Mutating a minibinder against a Rieske domain protein

The target is a Rieske domain-containing protein from Saprolegniaceae.

Target sequence: MFPLTKSPTPSSSRHDGATVMLWFDTFVSPESVVDAKLRMPDYEYTVTGYQRMKKRERIQLGTPVVVNGKKLAIFRHGARYYAMQQFCPHAGGDLALGDIEDIDNMLCITCPRHGFQFVLLSGDCLIGDAWKAEHYPVEARAALPDTPRTLFVGFPQLNCSLFYEEDF

Starting minibinder sequence: MSLAAIIALAIREVLREVRELARRNGGEPFVVSITIELLDSGRSITIRGRPVSPNDIRIELEFRDGDETITVLSN

Backbone model:
């Protein structure tokens, strides 16, 4: 089923002539996000000659943030940054604690709870179309001239949870 | 939603975030920022908020068109 893939981000009819992207400062420095490219799995040979992934201390690859009323995790691989909903759409596992693997030239985050895998760039679930993770672009920007850059996350609109019913 | 309405709601969100962070931040200076990028033109409006006293928040709007920048301050 493909109903989740067809809404163009800025083409919603909620504005009367401007197509916009809203960039929110997360206050996260680019350097503070663990570089998953430097943490890719290492392999070792067993005493029987098979190759297996080395056991190592688990490192939290995702940096949790809350922006535009959404709980997200920021991931880094080399010079690229990704933002995805923090909690797995399947059963709420914390994706910030998952591993990142390159599968068929797609970077994927593996949920530590049930092993569901999501493409960082698109949010697509590798198991099937029933689940898709929200995902958003990330850019490093200076919030003020001559200040260190921080990561900004882009949204096509303000989250409806930011409107108070009493304000209408 | 008009651009003016988007700006107004973004200002309200900046104010909300400044108040929230000010309650948790131990006096360290900070700036909350939202940038509205106009995808058709590449122009942008950046809304910045910072606390200036326990009850006052300064809002700054920066309009950018390529290399040109116009900044408007409000209290």
């Amino acid at each position: 089923m493909f109903p989740l893939t067809k809404s163009p981000t800025p083409s919603s009819s909620r504005h009367d002539g401007a197509t916009v992207m809203l960039w929110f400062d997360t206050f996260v420095s680019p350097e503070s996000v663990v570089d998953a490219k430097l943490r890719m799995p290492d392999y070792e040979y067993t005493v029987t000659g098979y190759q297996r992934m080395k056991k190592r201390e688990r490192i939290q690859l995702g940096t949790p943030v809350v922006v535009n009323g959404k709980k997200l995790a920021i991931f880094r691989h080399g010079a690229r940054y990704y933002a995805m909903q923090q909690f797995c759409p399947h059963a709420g596992g914390d994706l910030a604690l998952g591993d990142i693997e390159d599968i068929d030239n797609m970077l994927c985050i593996t949920c530590p709870r049930h092993g569901f895998q999501f493409v960082l760039l698109s949010g697509d679930c590798l198991i099937g179309d029933a689940w898709k993770a929200e995902h958003y672009p990330v850019e490093a920007r200076a919030a003020l001239p001559d200040t260190p850059r921080t990561l900004f996350v882009g949204f096509p609109q303000l989250n409806c949870s930011l409107f108070y019913e009493e304000d209408f | 939603m008009s651009l003016a309405a988007i700006i107004a709601l973004a200002i309200r969100e900046v104010l909300r975030e400044v108040r929230e962070l000010a309650r948790r931040n131990g006096g360290e200076p900070f700036v909350v920022s939202i940038t509205i990028e106009l995808l058709d033109s590449g122009r942008s409006i950046t809304i910045r908020g910072r606390p200036v006293s326990p009850n006052d928040i300064r809002i700054e709007l920066e309009f950018r068109d390529g290399d040109e920048t116009i900044t408007v301050l409000s209290n």

Every structure here is computed, and each mutation's effect is inferred from a predicted interface rather than measured.

Under D40L, predicted binding to the target is far worse. Asp40 sits in a binder loop and only grazes the target's Thr19, yet with leucine there the binder can no longer be placed on the target with any confidence. So faint a contact hardly explains the loss. Aspartate often stabilizes turns, so its real job may be to shape the loop. The starting sequence remains the working design.

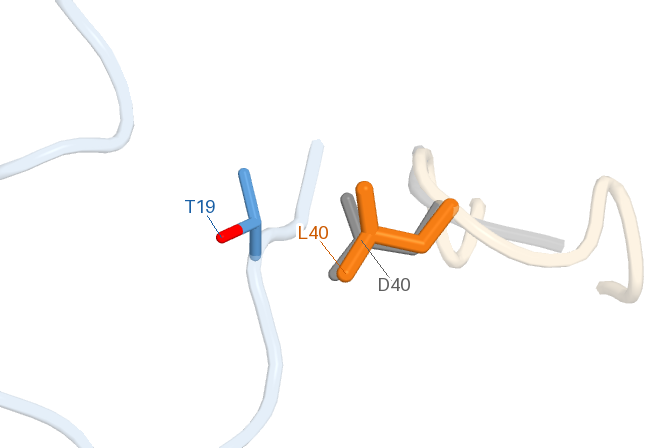
D40L near the target's Thr19, with the mutant overlaid on the earlier pose, the old side chain in gray, the new one in orange and the target in blue. Only one of the repeated predictions is pictured each time, with dashes for its possible hydrogen bonds; a bond that most other predictions lack is treated as absent in the text.

Next to the working design, the S2A mutant is predicted to bind about equally well. Neither serine nor alanine keeps a steady hold on the target from this loop at the binder's N-terminus. Elsewhere, the binder's Val32 stops packing against the target's Phe27, and its Ser33 loses a backbone hydrogen bond to the target's Asp25, at no evident cost. The mutation is not kept.

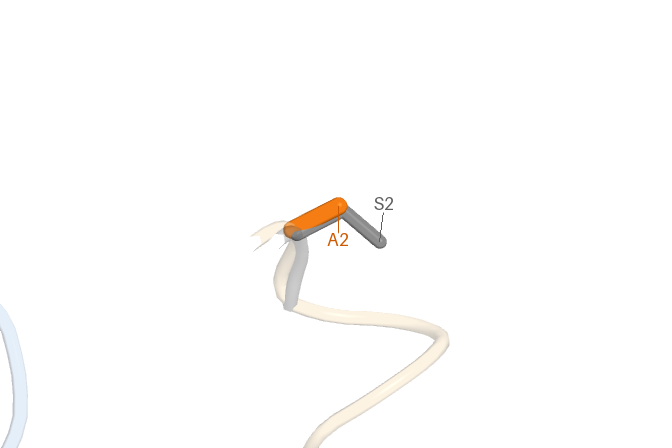
S2A, with the old binder overlaid on the new pose and no target residue near enough to draw.

What E60V does is reduce predicted binding. Glu60, on the binder's third strand, brushes the target's Leu144, while valine makes no lasting contact. Valine generally suits strands, but it is shorter and uncharged, and either difference could matter here. The contacts do not settle it, and Glu60 stays.

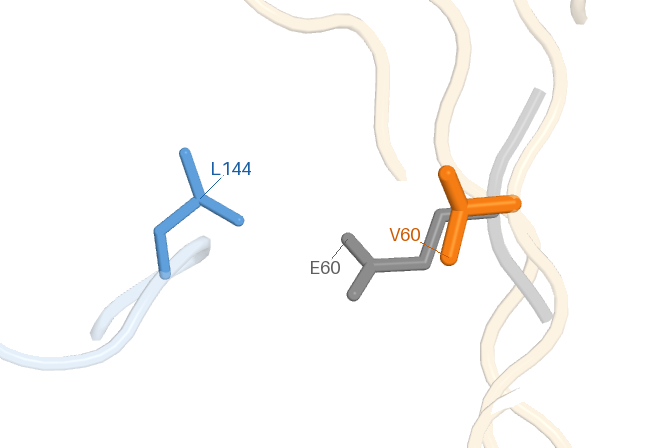
E60V beside the target's Leu144.

L39F, applied to this binder, yields a looser predicted complex. The binder's loop residue Leu39 forms a backbone hydrogen bond with the target's Thr19 and nestles against Thr19, Val20 and Met21. Phenylalanine keeps all of this, but the binder's nearby Glu37 moves its packing from the target's Met21 to Trp23. The larger, flat ring may be an awkward fit where leucine sits comfortably, and the mutation is dropped.

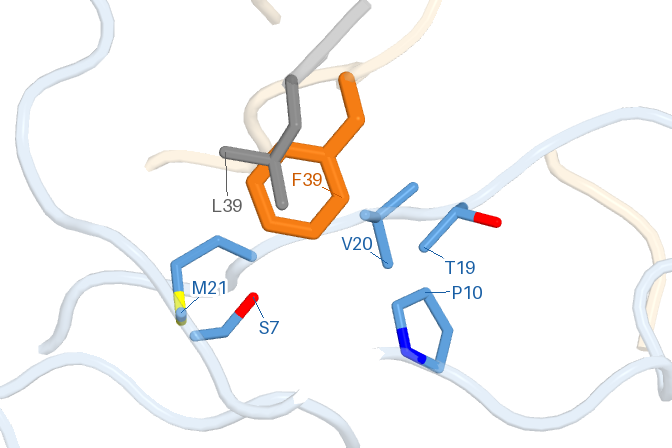
L39F among target residues including Thr19, Val20 and Met21.

For V32T, expected affinity shows no real departure from the working design. Val32, on the binder's first strand, rests against the target's Phe27, and threonine does the same. The two have nearly the same branched shape, so this contact seems to tolerate a hydroxyl in place of a methyl group. The working design keeps valine.

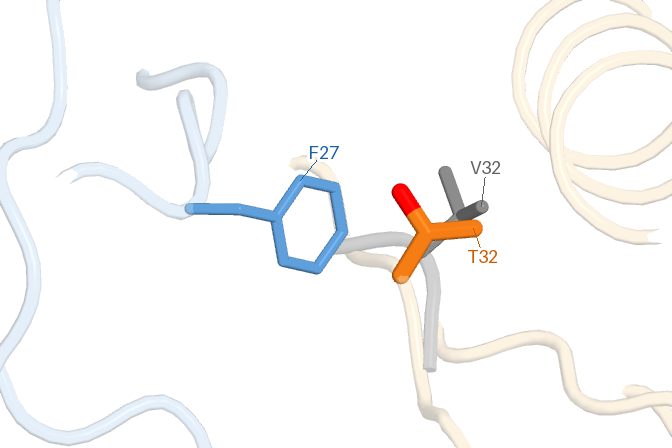
V32T beside the target's Phe27.

Under S33A, modelled binding to the target is better. Ser33, also on the binder's first strand, pairs its backbone with the target's Asp25 and lies against the target's Phe152. Alanine preserves both interactions. A plausible reading is that a plain methyl group suits the aromatic neighbor better than a hydroxyl, which is costly to take out of water. S33A joins the working design.

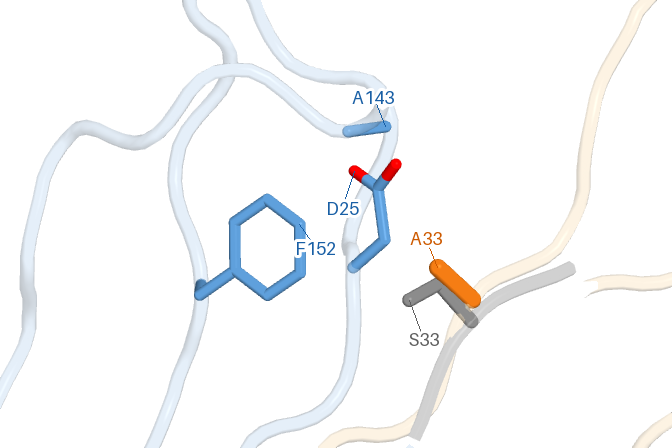
S33A with the target's Asp25, Ala143 and Phe152.

Compared with the updated working design, the M1F mutant is predicted to bind worse. The binder's Met1 leans on the target's Phe163, whereas phenylalanine loses that contact and merely skims the target's His15. The binder's Arg12 also comes away from the target's Tyr164. Flexible methionine may settle where a rigid ring cannot, and it stays.

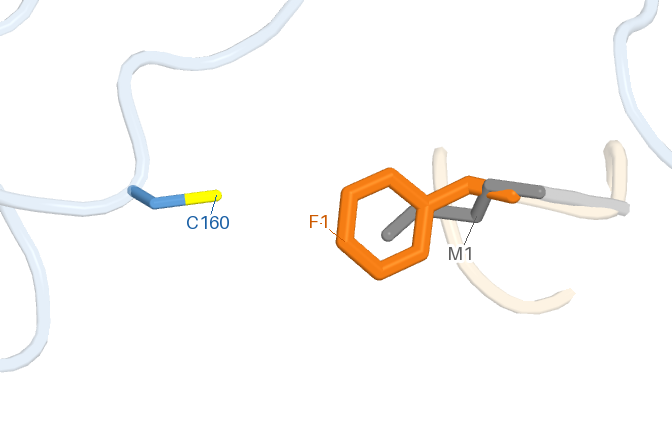
M1F near the target's Cys160, with the old binder overlaid on the new pose.

What A10V does, basically, is boost predicted binding. Ala10, on the binder's first helix, only just reaches the target's Leu158. Valine lightly touches both Leu158 and the target's Leu22. Its extra methyl groups probably help fill a hydrophobic space between these leucines, though the contacts remain faint. A10V is carried forward alongside S33A.

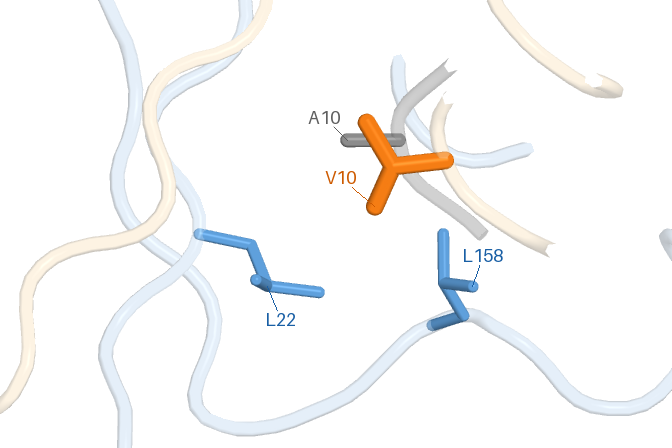
A10V with the target's Leu22 and Leu158.

L39F, applied now to the binder carrying S33A/A10V, yields a far looser binder in the prediction. Leucine still has its backbone bond to the target's Thr19 and its packing against Thr19, Val20 and Met21, but this time the phenylalanine mutant has no reliable docked position. A loss in both backgrounds suggests that this loop site depends on shape as well as hydrophobicity. Leu39 stays.

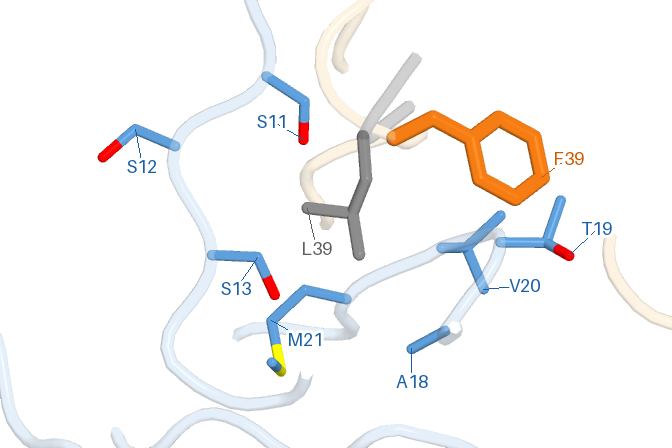
L39F overlaid on the earlier pose, among target residues including Ala18, Thr19, Val20 and Met21.

With S41H, computed affinity declines from that of the working design. Neither serine nor histidine makes a stable target contact from this binder loop, so the contacts offer no explanation. The bulkier ring might disturb the loop that also carries Leu39. The mutation is set aside.

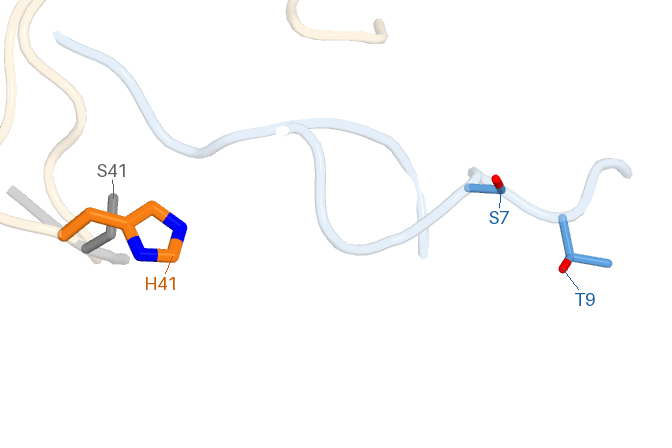
S41H with the target's Ser7 and Thr9.

Under I45V, predicted binding is essentially unaffected. Position 45 lies on the binder's second strand and has no persistent contact with the target before or after. Valine is a slightly smaller side chain of the same strand-friendly kind, which probably makes the swap easy to absorb. The working design retains isoleucine.

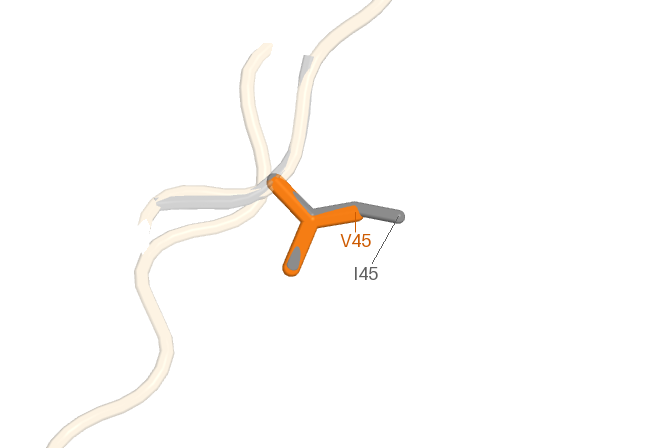
I45V, with the old binder superimposed on the new pose and no target residue close enough to show.

Next to the working design, the R48K mutant is expected to bind far worse. From the binder's second strand, Arg48 donates a hydrogen bond to the backbone of the target's Ala143 and packs against Ala143 and Leu144. Lysine keeps only the Leu144 contact, and the binder's Ala33 loses touch with Ala143 too. Since both side chains are positive, what seems to matter is the reach and hydrogen-bonding geometry of arginine's guanidinium group. Arg48 stays.

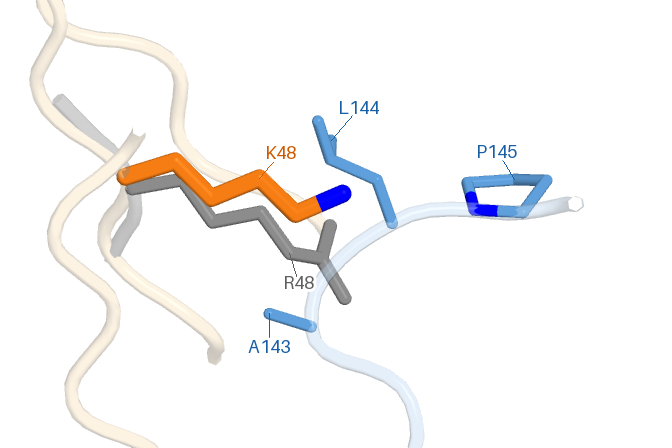
R48K with the target's Ala143, Leu144 and Pro145.

What R12G does is leave predicted binding about as it was. In the working design, Arg12 on the first helix forms a salt bridge with the target's Glu166, which glycine gives up. The binder shifts: its Val10 settles against the target's Leu22, and its Glu13 trades the target's Leu162 for Leu158. Either the salt bridge is worth little or the new packing makes up for it. The mutation is not adopted.

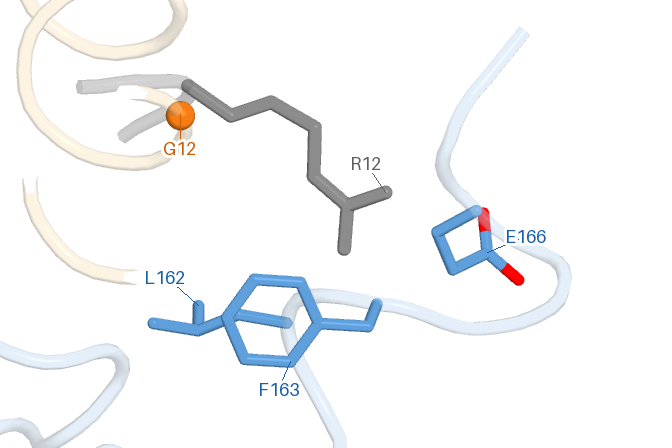
R12G with the target's Leu162, Phe163 and Glu166.

Applying E13Y to this binder gives a looser modelled complex. Glu13, on the binder's first helix, lies against the target's Leu162. Tyrosine keeps that contact and reaches the target's Phe24 and Phe163 as well, while the binder's Arg16 gains a hydrogen bond to the Leu162 backbone. But the binder also moves, so making room for the ring may compromise the overall fit. Added contacts need not make a better design, and Glu13 stays.

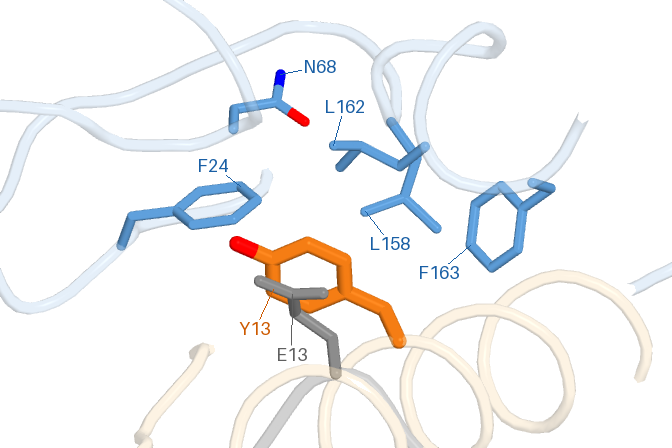
E13Y among target residues including Phe24, Leu158, Leu162 and Phe163.

For I70T, predicted affinity is about level with the working design. Ile70, on the binder's fourth strand, touches Pro3 near the target's N-terminus, and the smaller, more polar threonine lets it go. That contact appears to contribute little. The working design is unchanged.

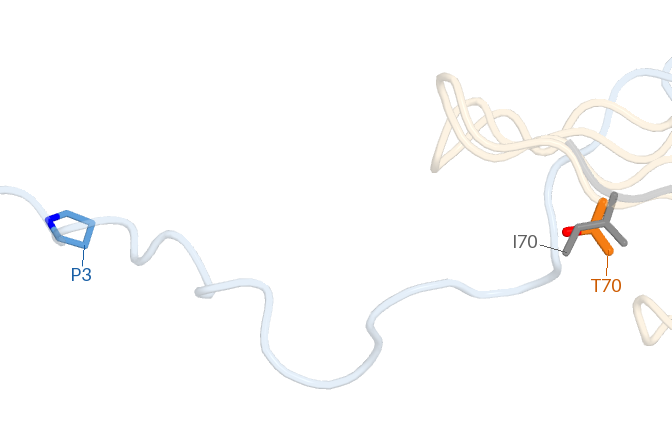
I70T beside the target's Pro3.

Under T35I, computed binding to the target is better. Thr35, on the binder's first strand, pairs with the target's Trp23 through the backbone. Isoleucine keeps that hydrogen bond and adds packing against the target's Trp23, Arg141 and Phe152. Meanwhile, the binder's Val10 and Glu13 close in on the target's Leu22 and Leu158, respectively, and its Leu39 releases the target's Met21. Isoleucine retains the branching that favors a strand, and its larger nonpolar surface probably covers the aromatic patch more fully. T35I joins the working design.

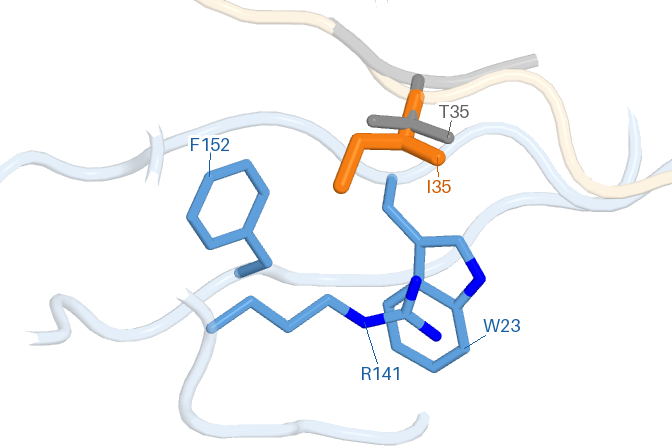
T35I with the target's Trp23, Arg141 and Phe152.

Set beside this working design, the E17Q mutant is predicted to bind about as well. Glu17, on the binder's first helix, grazes the target's Phe24, and glutamine grazes both Phe24 and Phe27. The binder's Leu39 regains the target's Met21, while its Val10 eases off the target's Leu22. The charge at position 17 seems unimportant, and the mutation is not kept.

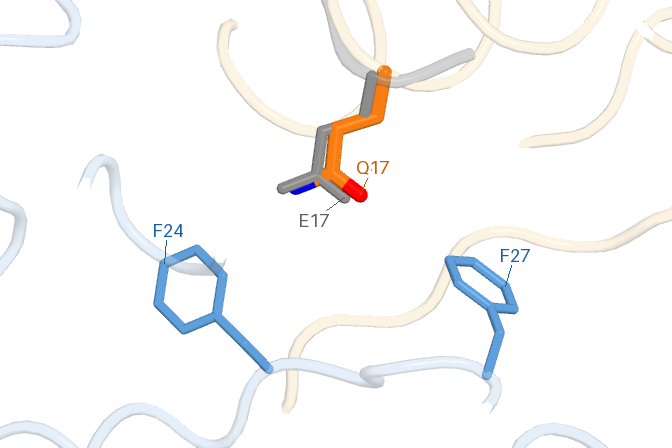
E17Q with the target's Phe24 and Phe27.

What E13D does is sharply reduce predicted binding. The binder's Glu13 now packs against the target's Leu158, which the shorter aspartate scarcely reaches. The binder shifts, and its helix residues Ile6, Leu9 and Val10 lose their packing with the target's Val20, Leu158 and Leu22, respectively, although its Leu39 picks up the target's Ala18. The charge is unchanged, so aspartate's shorter reach or poorer suitability for helices may be responsible. Taken with the tyrosine mutant, this suggests that glutamate's size helps seat the helix, and it stays.

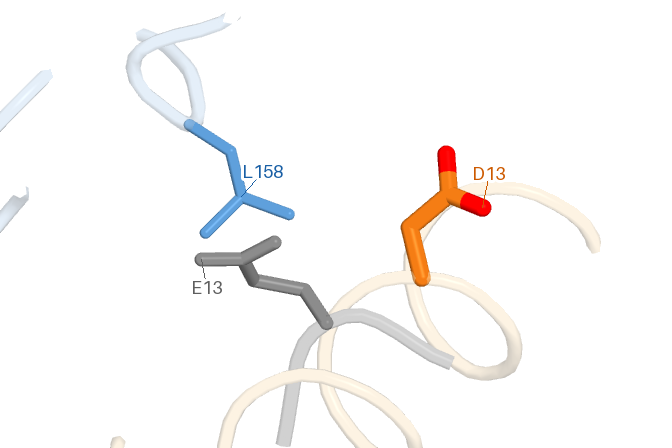
E13D near the target's Leu158, with the old binder overlaid on the new pose.

The best design overall carries A10V/S33A/T35I. Its interface is modelled with confidence, and it is predicted to bind far better than the starting minibinder.

Final sequence: MSLAAIIALVIREVLREVRELARRNGGEPFVVAIIIELLDSGRSITIRGRPVSPNDIRIELEFRDGDETITVLSN

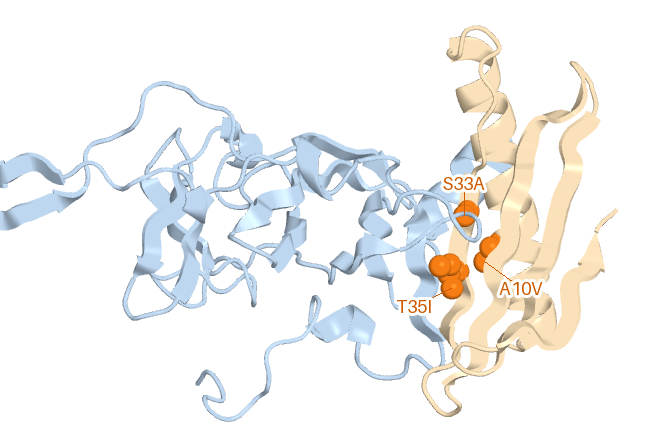
The final complex, with the target in pale blue, the binder in pale orange and the A10V/S33A/T35I side chains as orange spheres.

For this target, the predictions favor a binder that pairs its backbone along the target's stretch from Thr19 to Asp25, using binder positions 33, 35, 37 and 39. Nonpolar side chains do better than the original hydroxyl-bearing ones beside the target's Phe152 and Trp23: a small alanine at 33 and a branched isoleucine at 35. The binder's Ile34 and Ile36 cover the target's Phe24, Leu22 and Val20, and its Glu37 forms a hydrogen bond to the target's Trp23 and a salt bridge to Arg141, although no mutant tests these three positions.

On the binder's helix, the favored design presents aliphatic side chains at 6, 9 and 10 to the target's Val20, Leu22, Leu158 and Phe163, with valine preferred over alanine at 10 and glutamate retained at 13. The predictions also favor leucine at binder position 39 and arginine at 48, where it can reach the backbone of the target's Ala143. Binder positions 2, 12, 17, 32, 45 and 70 tolerate the substitutions tried, without benefit.

The changes to avoid in the binder, by these predictions, are phenylalanine at 1 or 39, tyrosine at 13, and the seemingly conservative swaps to aspartate at 13 and lysine at 48. D40L, S41H and E60V are disfavored too, so even a residue that makes little or no contact with the target may not be free to change.